Fitting a nanobody to a SpoVT-AbrB domain-containing protein

A surface that mixes exposed strand edges, small hydrophobic patches and flexible charged side chains asks several things of a binder at once. Backbone hydrogen bonds need precise alignment, nonpolar groups need complementary shapes, and charged groups need compensation for the water they give up. This is the problem posed by a site on a SpoVT-AbrB domain-containing protein from a marine sediment metagenome.

The target sequence is: MKFRILNKSGHTTMTLETPIKIKREFDKLQKQGFKALTKEGKEIKKAEEIPNTVEELVFGKDAKYSGKRGD

The starting binder, a nanobody of 123 residues, is: QVQLVETGGGLVQAGGSLRLSCVASGGTFRIYLMGWFRQAPGKERDFVAGINVEDGSIYYQDSVKGRFTISRDNAKNTVYLQMNSLKPEDTAVYYCKALGQILDTDDPAYIVWGRGTLVTVSS

Numbering runs sequentially along each chain and follows no antibody convention. All structures are computed, and the effect of each mutation is inferred from the predicted interface, with nothing measured.

At the start, the binder's CDR3 loop pairs its backbone with target Leu6, Lys61 and Ala63 and lays side chains against target Leu37 and Val58. CDR1 touches target Leu6 and Gly41, while CDR2 forms salt bridges with target Arg4 and Lys39. Each step mutates the binder and is compared with the baseline, the best design up to that point.

When isoleucine 102 to leucine, aspartate 104 to asparagine and tyrosine 110 to valine are introduced into CDR3, predicted binding improves greatly. The direct contacts change little. Val110 rests on target Ala63 as the tyrosine did, Leu102 begins to graze target Lys8, and position 104 stops doing so. Elsewhere, binder Asp106 gains a hydrogen bond to target Ser9 and binder Leu33 meets target Glu40. Valine favors extended backbone and may suit this paired segment, but the credit cannot be divided. All three mutations enter the baseline.

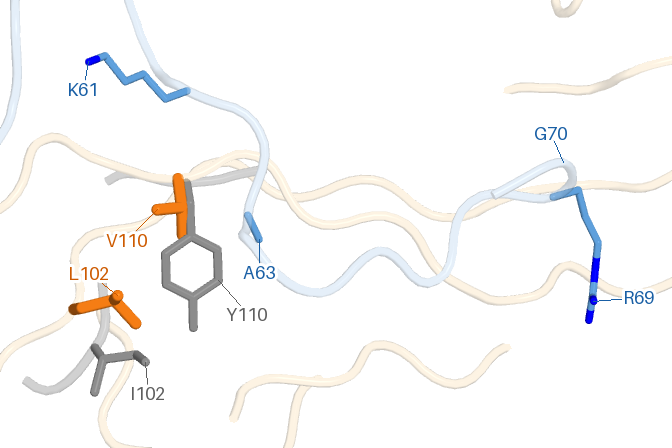
Tyrosine 110 to valine and isoleucine 102 to leucine, with old side chains in gray, new ones in orange and target residues, including Lys61 and Ala63, in blue. In every panel, a dashed line is a polar contact in that particular model; only those that persist from model to model count as bonds in the text.

The aspartate 106 to serine variant, modelled with the target, appears to be a much weaker binder. The aspartate hydrogen-bonds to both the side chain and the backbone of target Ser9, whereas the serine only lies against target Lys8. A shorter side chain with a lone hydroxyl probably cannot hold this polar loop in the same way. Asp106 stays.

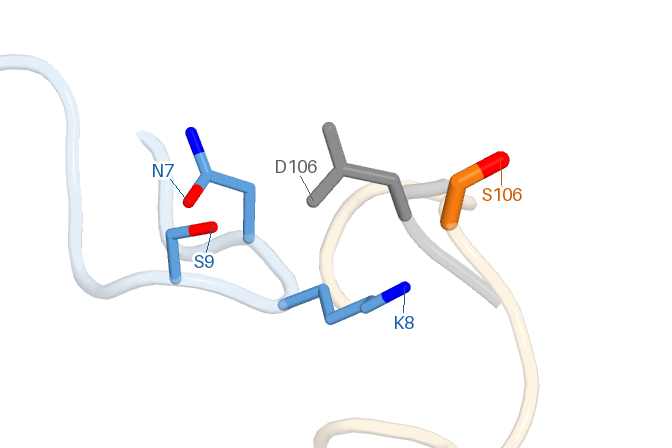
Aspartate 106 to serine beside target Asn7, Lys8 and Ser9.

Asparagine 52 to aspartate in CDR2, with leucine 99 to isoleucine and threonine 105 to isoleucine in CDR3, sharply weakens predicted binding. The binder can no longer be placed reliably, so only the old contacts offer clues. Asn52 hydrogen-bonds to the backbone of target Lys39, and aspartate lacks its amide donor. Leu99 sits on target Leu37 and Val58, where branching closer to the backbone could spoil the fit. Thr105 only skims target Lys8. The cause remains open, and the baseline stands.

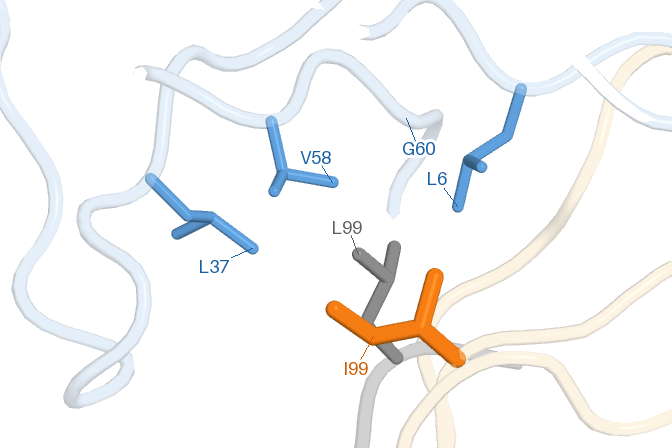
Leucine 99 to isoleucine among target Leu6, Leu37, Val58 and Gly60.

Changing tyrosine 59 to arginine in CDR2, threonine 105 to arginine and isoleucine 111 to leucine is predicted to hurt binding. Arg59 adds a salt bridge to target Glu40, and Arg105 remains marginal. Leu111 keeps the backbone bonds to target Lys61 and Ala63 but loses the isoleucine's contacts with target Leu37 and Gly60. Binder Lys97 also loses its hydrogen bond to target Gly41. An exposed ion pair may be poor payment for looser nonpolar packing, and the set is dropped.

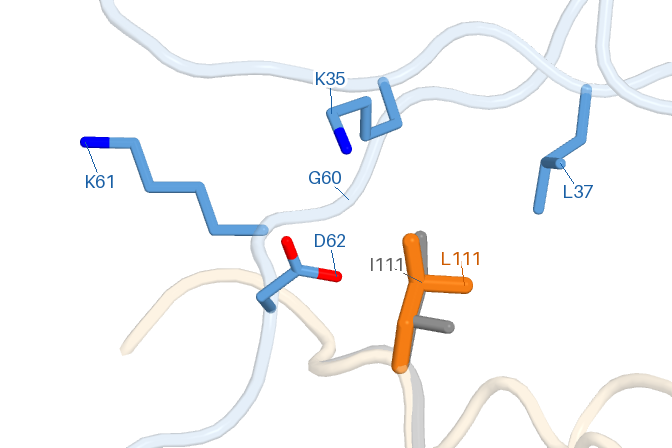
Isoleucine 111 to leucine near target Lys35, Leu37, Gly60 and Lys61.

For serine 57 to lysine in CDR2, glutamine 101 to isoleucine and asparagine 104 back to aspartate, the model estimates a gain in binding. Ile101 gives up the glutamine's hydrogen bond to the backbone of target Asn7 but extends its packing from target Leu6 and Asn7 to Lys8. Lys57 abandons the serine's hydrogen bond to target Glu40, and position 104 has no lasting contact in either form. Nonpolar cover at 101 is a plausible but unisolated source of the gain. The three mutations are carried forward.

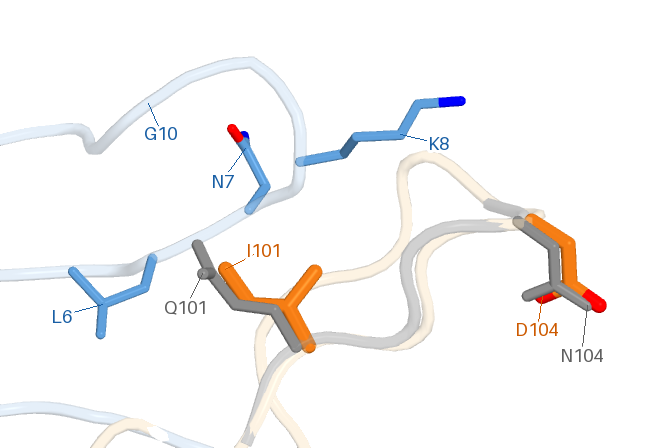
Glutamine 101 to isoleucine and asparagine 104 to aspartate, with target Leu6, Asn7 and Lys8.

Alanine 109 to phenylalanine is likely to be severely detrimental to binding, and the prediction yields no dependable complex. Ala109 forms backbone hydrogen bonds with both target Leu6 and Lys61, and it nestles against Leu6. With target strands so close on either side, there is probably no room for a ring. The alanine is retained.

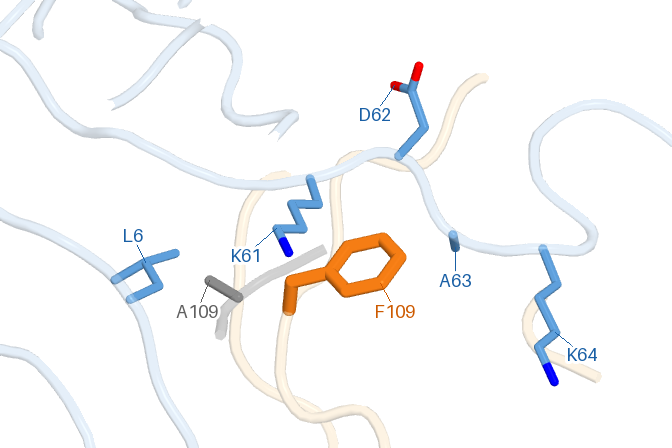
Alanine 109 to phenylalanine near target Leu6, Lys61, Asp62 and Ala63.

When leucine 99 to methionine, leucine 103 to phenylalanine and isoleucine 111 to phenylalanine are made together, predicted binding falls steeply and the binder's placement becomes uncertain. In the baseline, Leu99 and Ile111 share target Leu37, while the backbone of Leu103 hydrogen-bonds to target Lys8. All three replacements are hydrophobic, which suggests that shape matters as well as nonpolar character. None can be blamed individually, and none is kept.

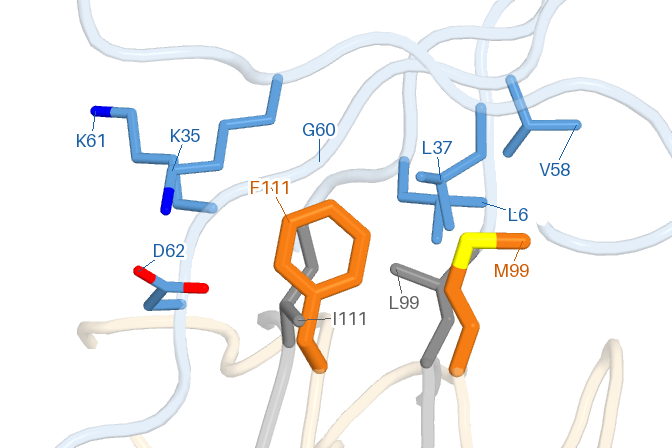
Isoleucine 111 to phenylalanine and leucine 99 to methionine around target Leu37, Val58 and Gly60.

The variant combining asparagine 52 to glycine, tyrosine 59 to leucine and proline 108 to isoleucine is, as modelled, a weaker binder. Gly52 has no side chain with which to bond to the backbone of target Lys39. Leu59 stays on target Glu40 but exchanges Lys39 for Lys42. In CDR3, Ile108 keeps the proline's contact with target Phe34 while trading Ile5 for Lys61. Glycine gained and proline lost could both loosen the loops, making them costlier to order. The baseline is unchanged.

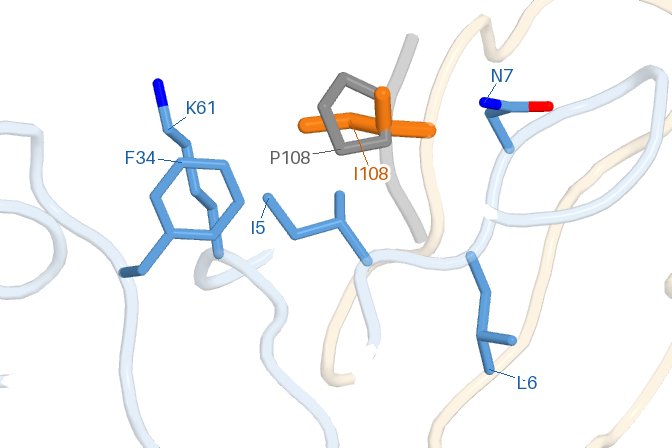
Proline 108 to isoleucine beside target Ile5, Phe34 and Lys61.

Glycine 100 to leucine in CDR3 greatly strengthens predicted binding. Neither residue makes a persistent contact with the target, and the one addition is a hydrogen bond between binder Asp106 and target Asn7 that involves backbone. The contacts hardly explain so large an effect. Leucine may restrict the loop to shapes that suit the target, or support it from within. Leu100 joins the baseline.

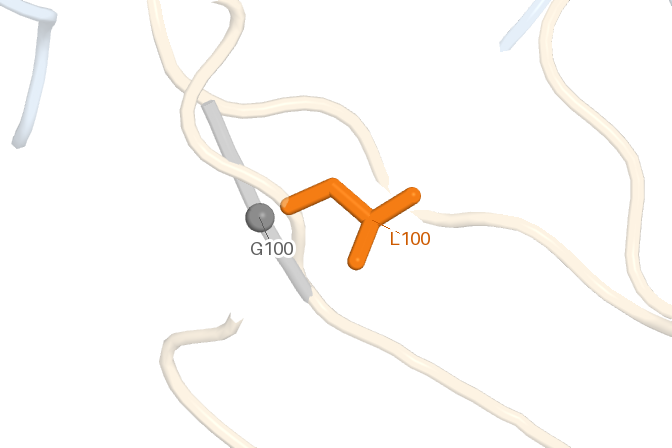
Glycine 100 to leucine, with no target residue near enough to be drawn.

The combination of leucine 33 to threonine in CDR1, isoleucine 111 to tyrosine and valine 112 to tyrosine is predicted to hurt binding badly. Tyr111 preserves the old contacts, adds a hydrogen bond to target Lys35 and reaches target Asp62. However, binder Lys97 comes off target Leu37, and binder Leu99 comes off target Val58. Thr33 only brushes target Gly41 and its neighbors, and position 112 shifts from target Ser66 to Ala63. The rings may pry the adjacent packing apart even as one gains contacts of its own. The set is discarded.

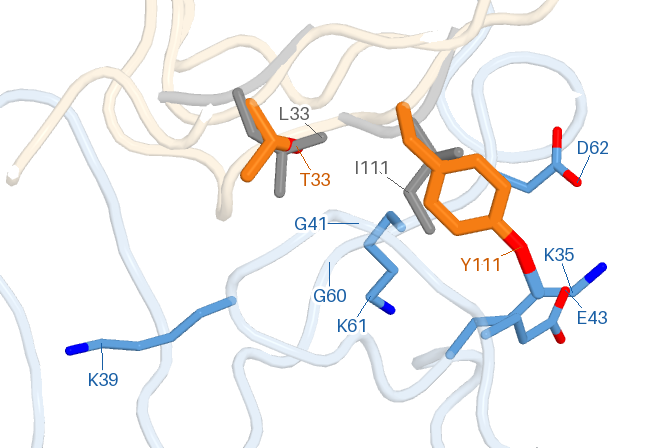
Isoleucine 111 to tyrosine and leucine 33 to threonine, with target Lys35, Gly41, Lys61 and Asp62.

For tyrosine 32 to glycine in CDR1, the model estimates essentially no change in binding. The tyrosine hydrogen-bonds to target Arg4 and covers target Leu6 and Val58, and glycine does none of this. The contacts do not explain the tolerance, but evidently a side chain can look well engaged and contribute little to the prediction. With no gain on offer, Tyr32 remains.

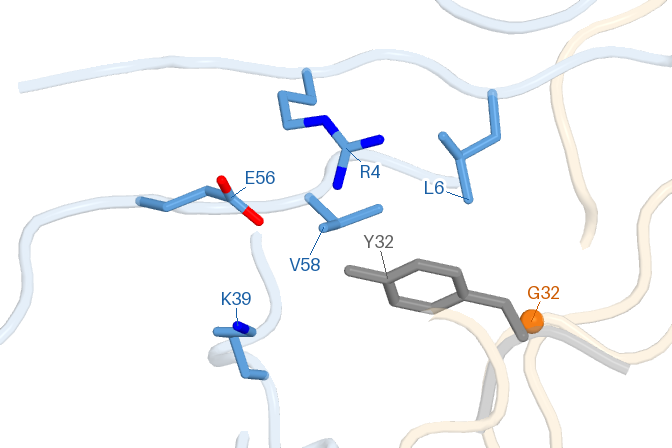
Tyrosine 32 to glycine near target Arg4, Leu6 and Val58.

Aspartate 55 to tyrosine in CDR2, leucine 102 to proline and isoleucine 111 to leucine are together likely to be very detrimental. Tyr55 replaces a salt bridge to target Lys39 with packing on that residue and hydrogen bonds to target Arg4 and Glu56. Pro102 stays at the fringe of target Lys8 but may distort the loop, since binder Leu103 loses its hold on that lysine. Leu111 again fails to reach target Leu37 and Gly60, a recurring defect that points to a preference for isoleucine. The baseline is kept.

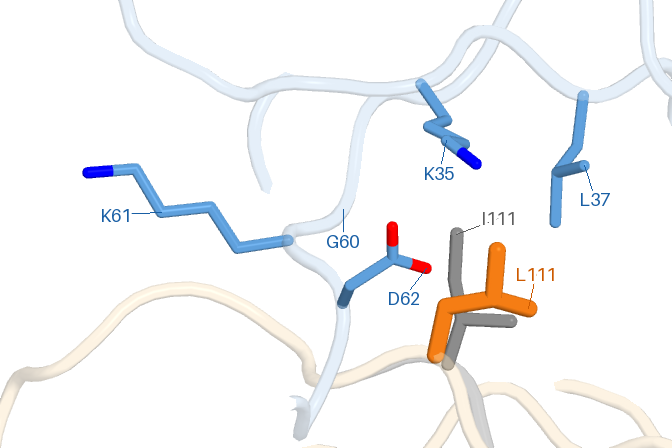
Isoleucine 111 to leucine, with target Lys35, Leu37, Gly60, Lys61 and Asp62.

When tyrosine 32 to threonine, asparagine 52 to tyrosine and leucine 102 to isoleucine are introduced, predicted binding weakens. Thr32 touches only target Leu6. Tyr52 takes over the hydrogen bond to target Arg4 but forfeits the one to the Lys39 backbone, and Ile102 remains peripheral. Since glycine is tolerated at 32, losing that ring is an unlikely explanation by itself. Suspicion falls more on positions 52 and 102, and all three mutations are set aside.

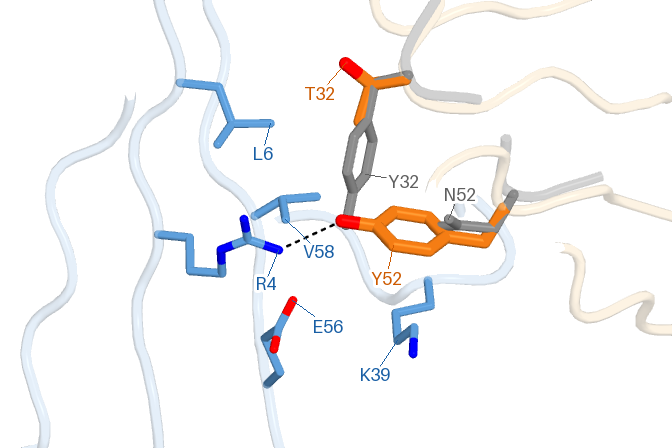
Tyrosine 32 to threonine and asparagine 52 to tyrosine near target Arg4, Leu6 and Lys39.

The variant with tyrosine 32 to arginine, leucine 103 to serine and alanine 109 to leucine appears in the model to bind far more weakly, with no trustworthy arrangement on the target. Arginine would bring a like charge toward target Arg4, and serine would remove nonpolar contact with target Lys8. Leucine would crowd the position where phenylalanine alone is disruptive, which makes 109 a natural suspect, though not a proven one. The baseline holds.

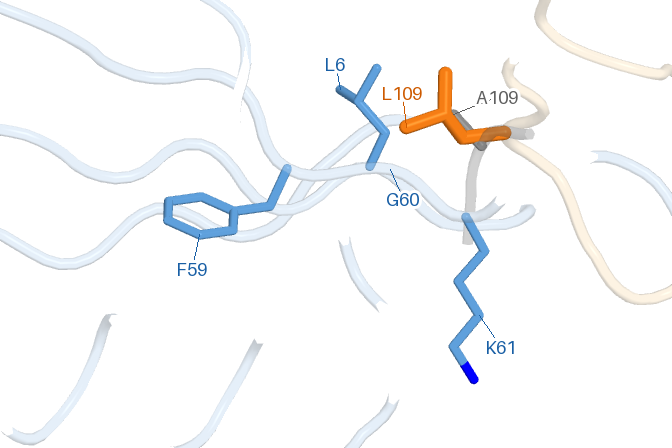
Alanine 109 to leucine beside target Leu6, Phe59, Gly60 and Lys61.

Isoleucine 101 to phenylalanine, leucine 102 to isoleucine and threonine 105 to serine together weaken predicted binding considerably. Phe101 keeps target Leu6 and Asn7 but loses Lys8, while positions 102 and 105 still only graze that lysine. Binder Leu103 exchanges its packing on target Lys8 for a backbone hydrogen bond, and binder Pro108 leaves target Ile5. The loop seems to settle differently, and the mutations are not adopted.

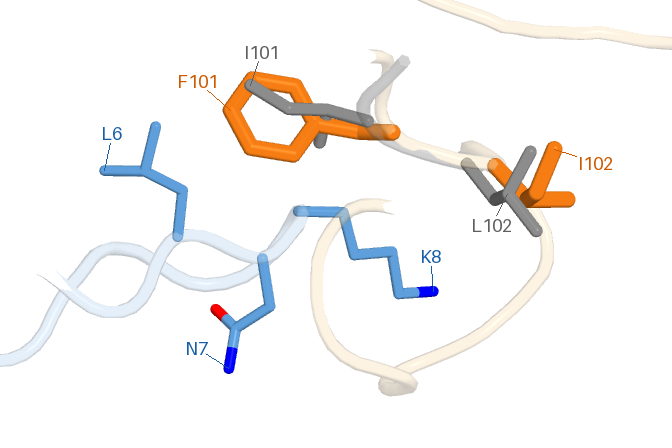
Isoleucine 101 to phenylalanine and leucine 102 to isoleucine along target Leu6, Asn7 and Lys8.

The isoleucine 101 to phenylalanine change on its own is predicted to hurt binding, though less severely. The ring touches the same target residues as isoleucine, but its neighbors suffer. Binder Leu103 and Asp106 lose their packing and salt bridge with target Lys8, and binder Pro108 again leaves target Ile5. The larger side chain probably displaces the loop, and the changes at 102 and 105 seem to add to the cost in the previous step. Ile101 stays.

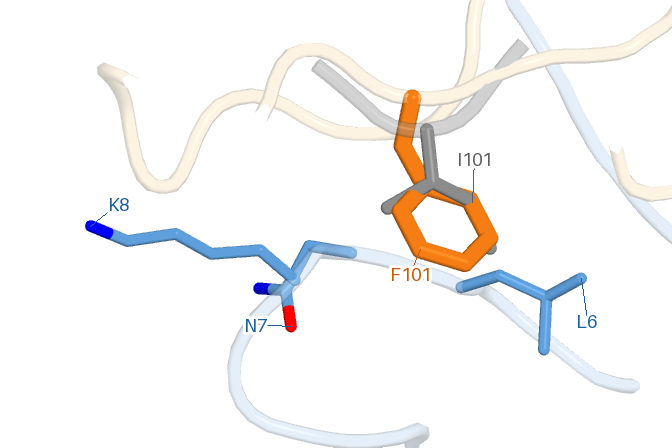
Isoleucine 101 to phenylalanine against target Leu6, Asn7 and Lys8.

For aspartate 106 to asparagine, the model estimates about the same binding as the baseline. The salt bridge to target Lys8 disappears, while the backbone hydrogen bond with target Asn7 persists. Set beside the serine result, this suggests that the size and hydrogen-bonding geometry of the side chain matter more than its charge, although the two mutations are made on different baselines. Asp106 is retained.

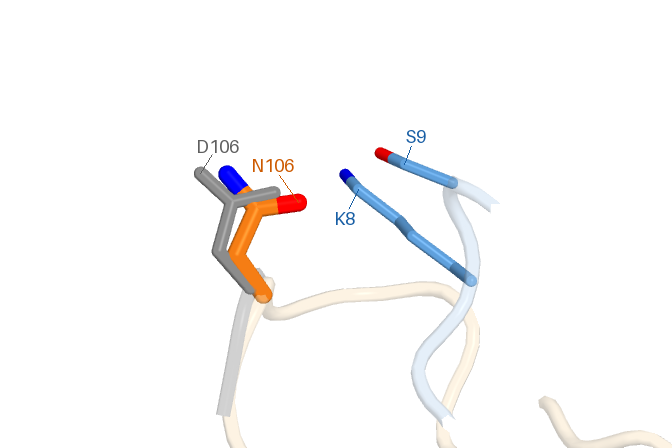
Aspartate 106 to asparagine near target Lys8 and Ser9.

The best design overall is the baseline established by glycine 100 to leucine. It differs from the start by Lys57, Leu100, Ile101, Leu102 and Val110, has a confidently modelled interface and is predicted to bind far better.

Its sequence is: QVQLVETGGGLVQAGGSLRLSCVASGGTFRIYLMGWFRQAPGKERDFVAGINVEDGKIYYQDSVKGRFTISRDNAKNTVYLQMNSLKPEDTAVYYCKALLILLDTDDPAVIVWGRGTLVTVSS

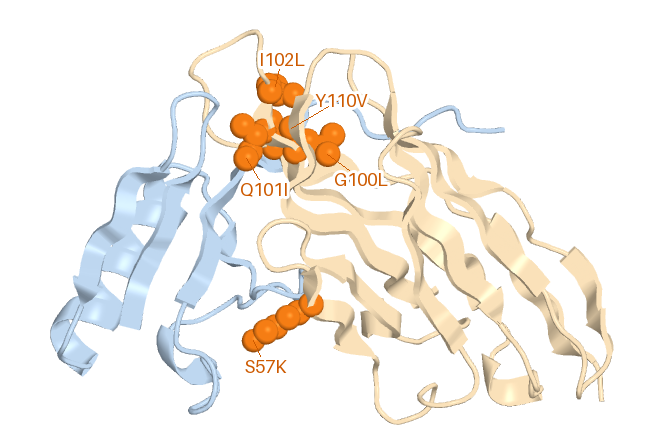
The final complex, with the target in pale blue, the binder in pale orange and the side chains that differ from the start as orange spheres.

The predictions favor a binder whose CDR3 pairs its backbone with target Leu6, Lys61 and Ala63 and fills the adjoining surface with closely fitted aliphatic side chains. Binder position 109 suits a small residue, alanine, and position 101 prefers isoleucine to phenylalanine over target Leu6, Asn7 and Lys8. Leucine is favored over glycine at 100, apparently for the sake of the loop itself, and position 106 accepts aspartate or asparagine beside the target's polar loop. On evidence from combined mutations only, the predictions also favor keeping binder Ile111 and Leu99 on target Leu37, and binder Asn52 bonded to the backbone of target Lys39. The ring of binder Tyr32 appears dispensable. What they disfavor is added bulk at 101 and 109, probably also at 111, serine at 106, and designs that gain exposed salt bridges or hydrogen bonds while loosening the central packing.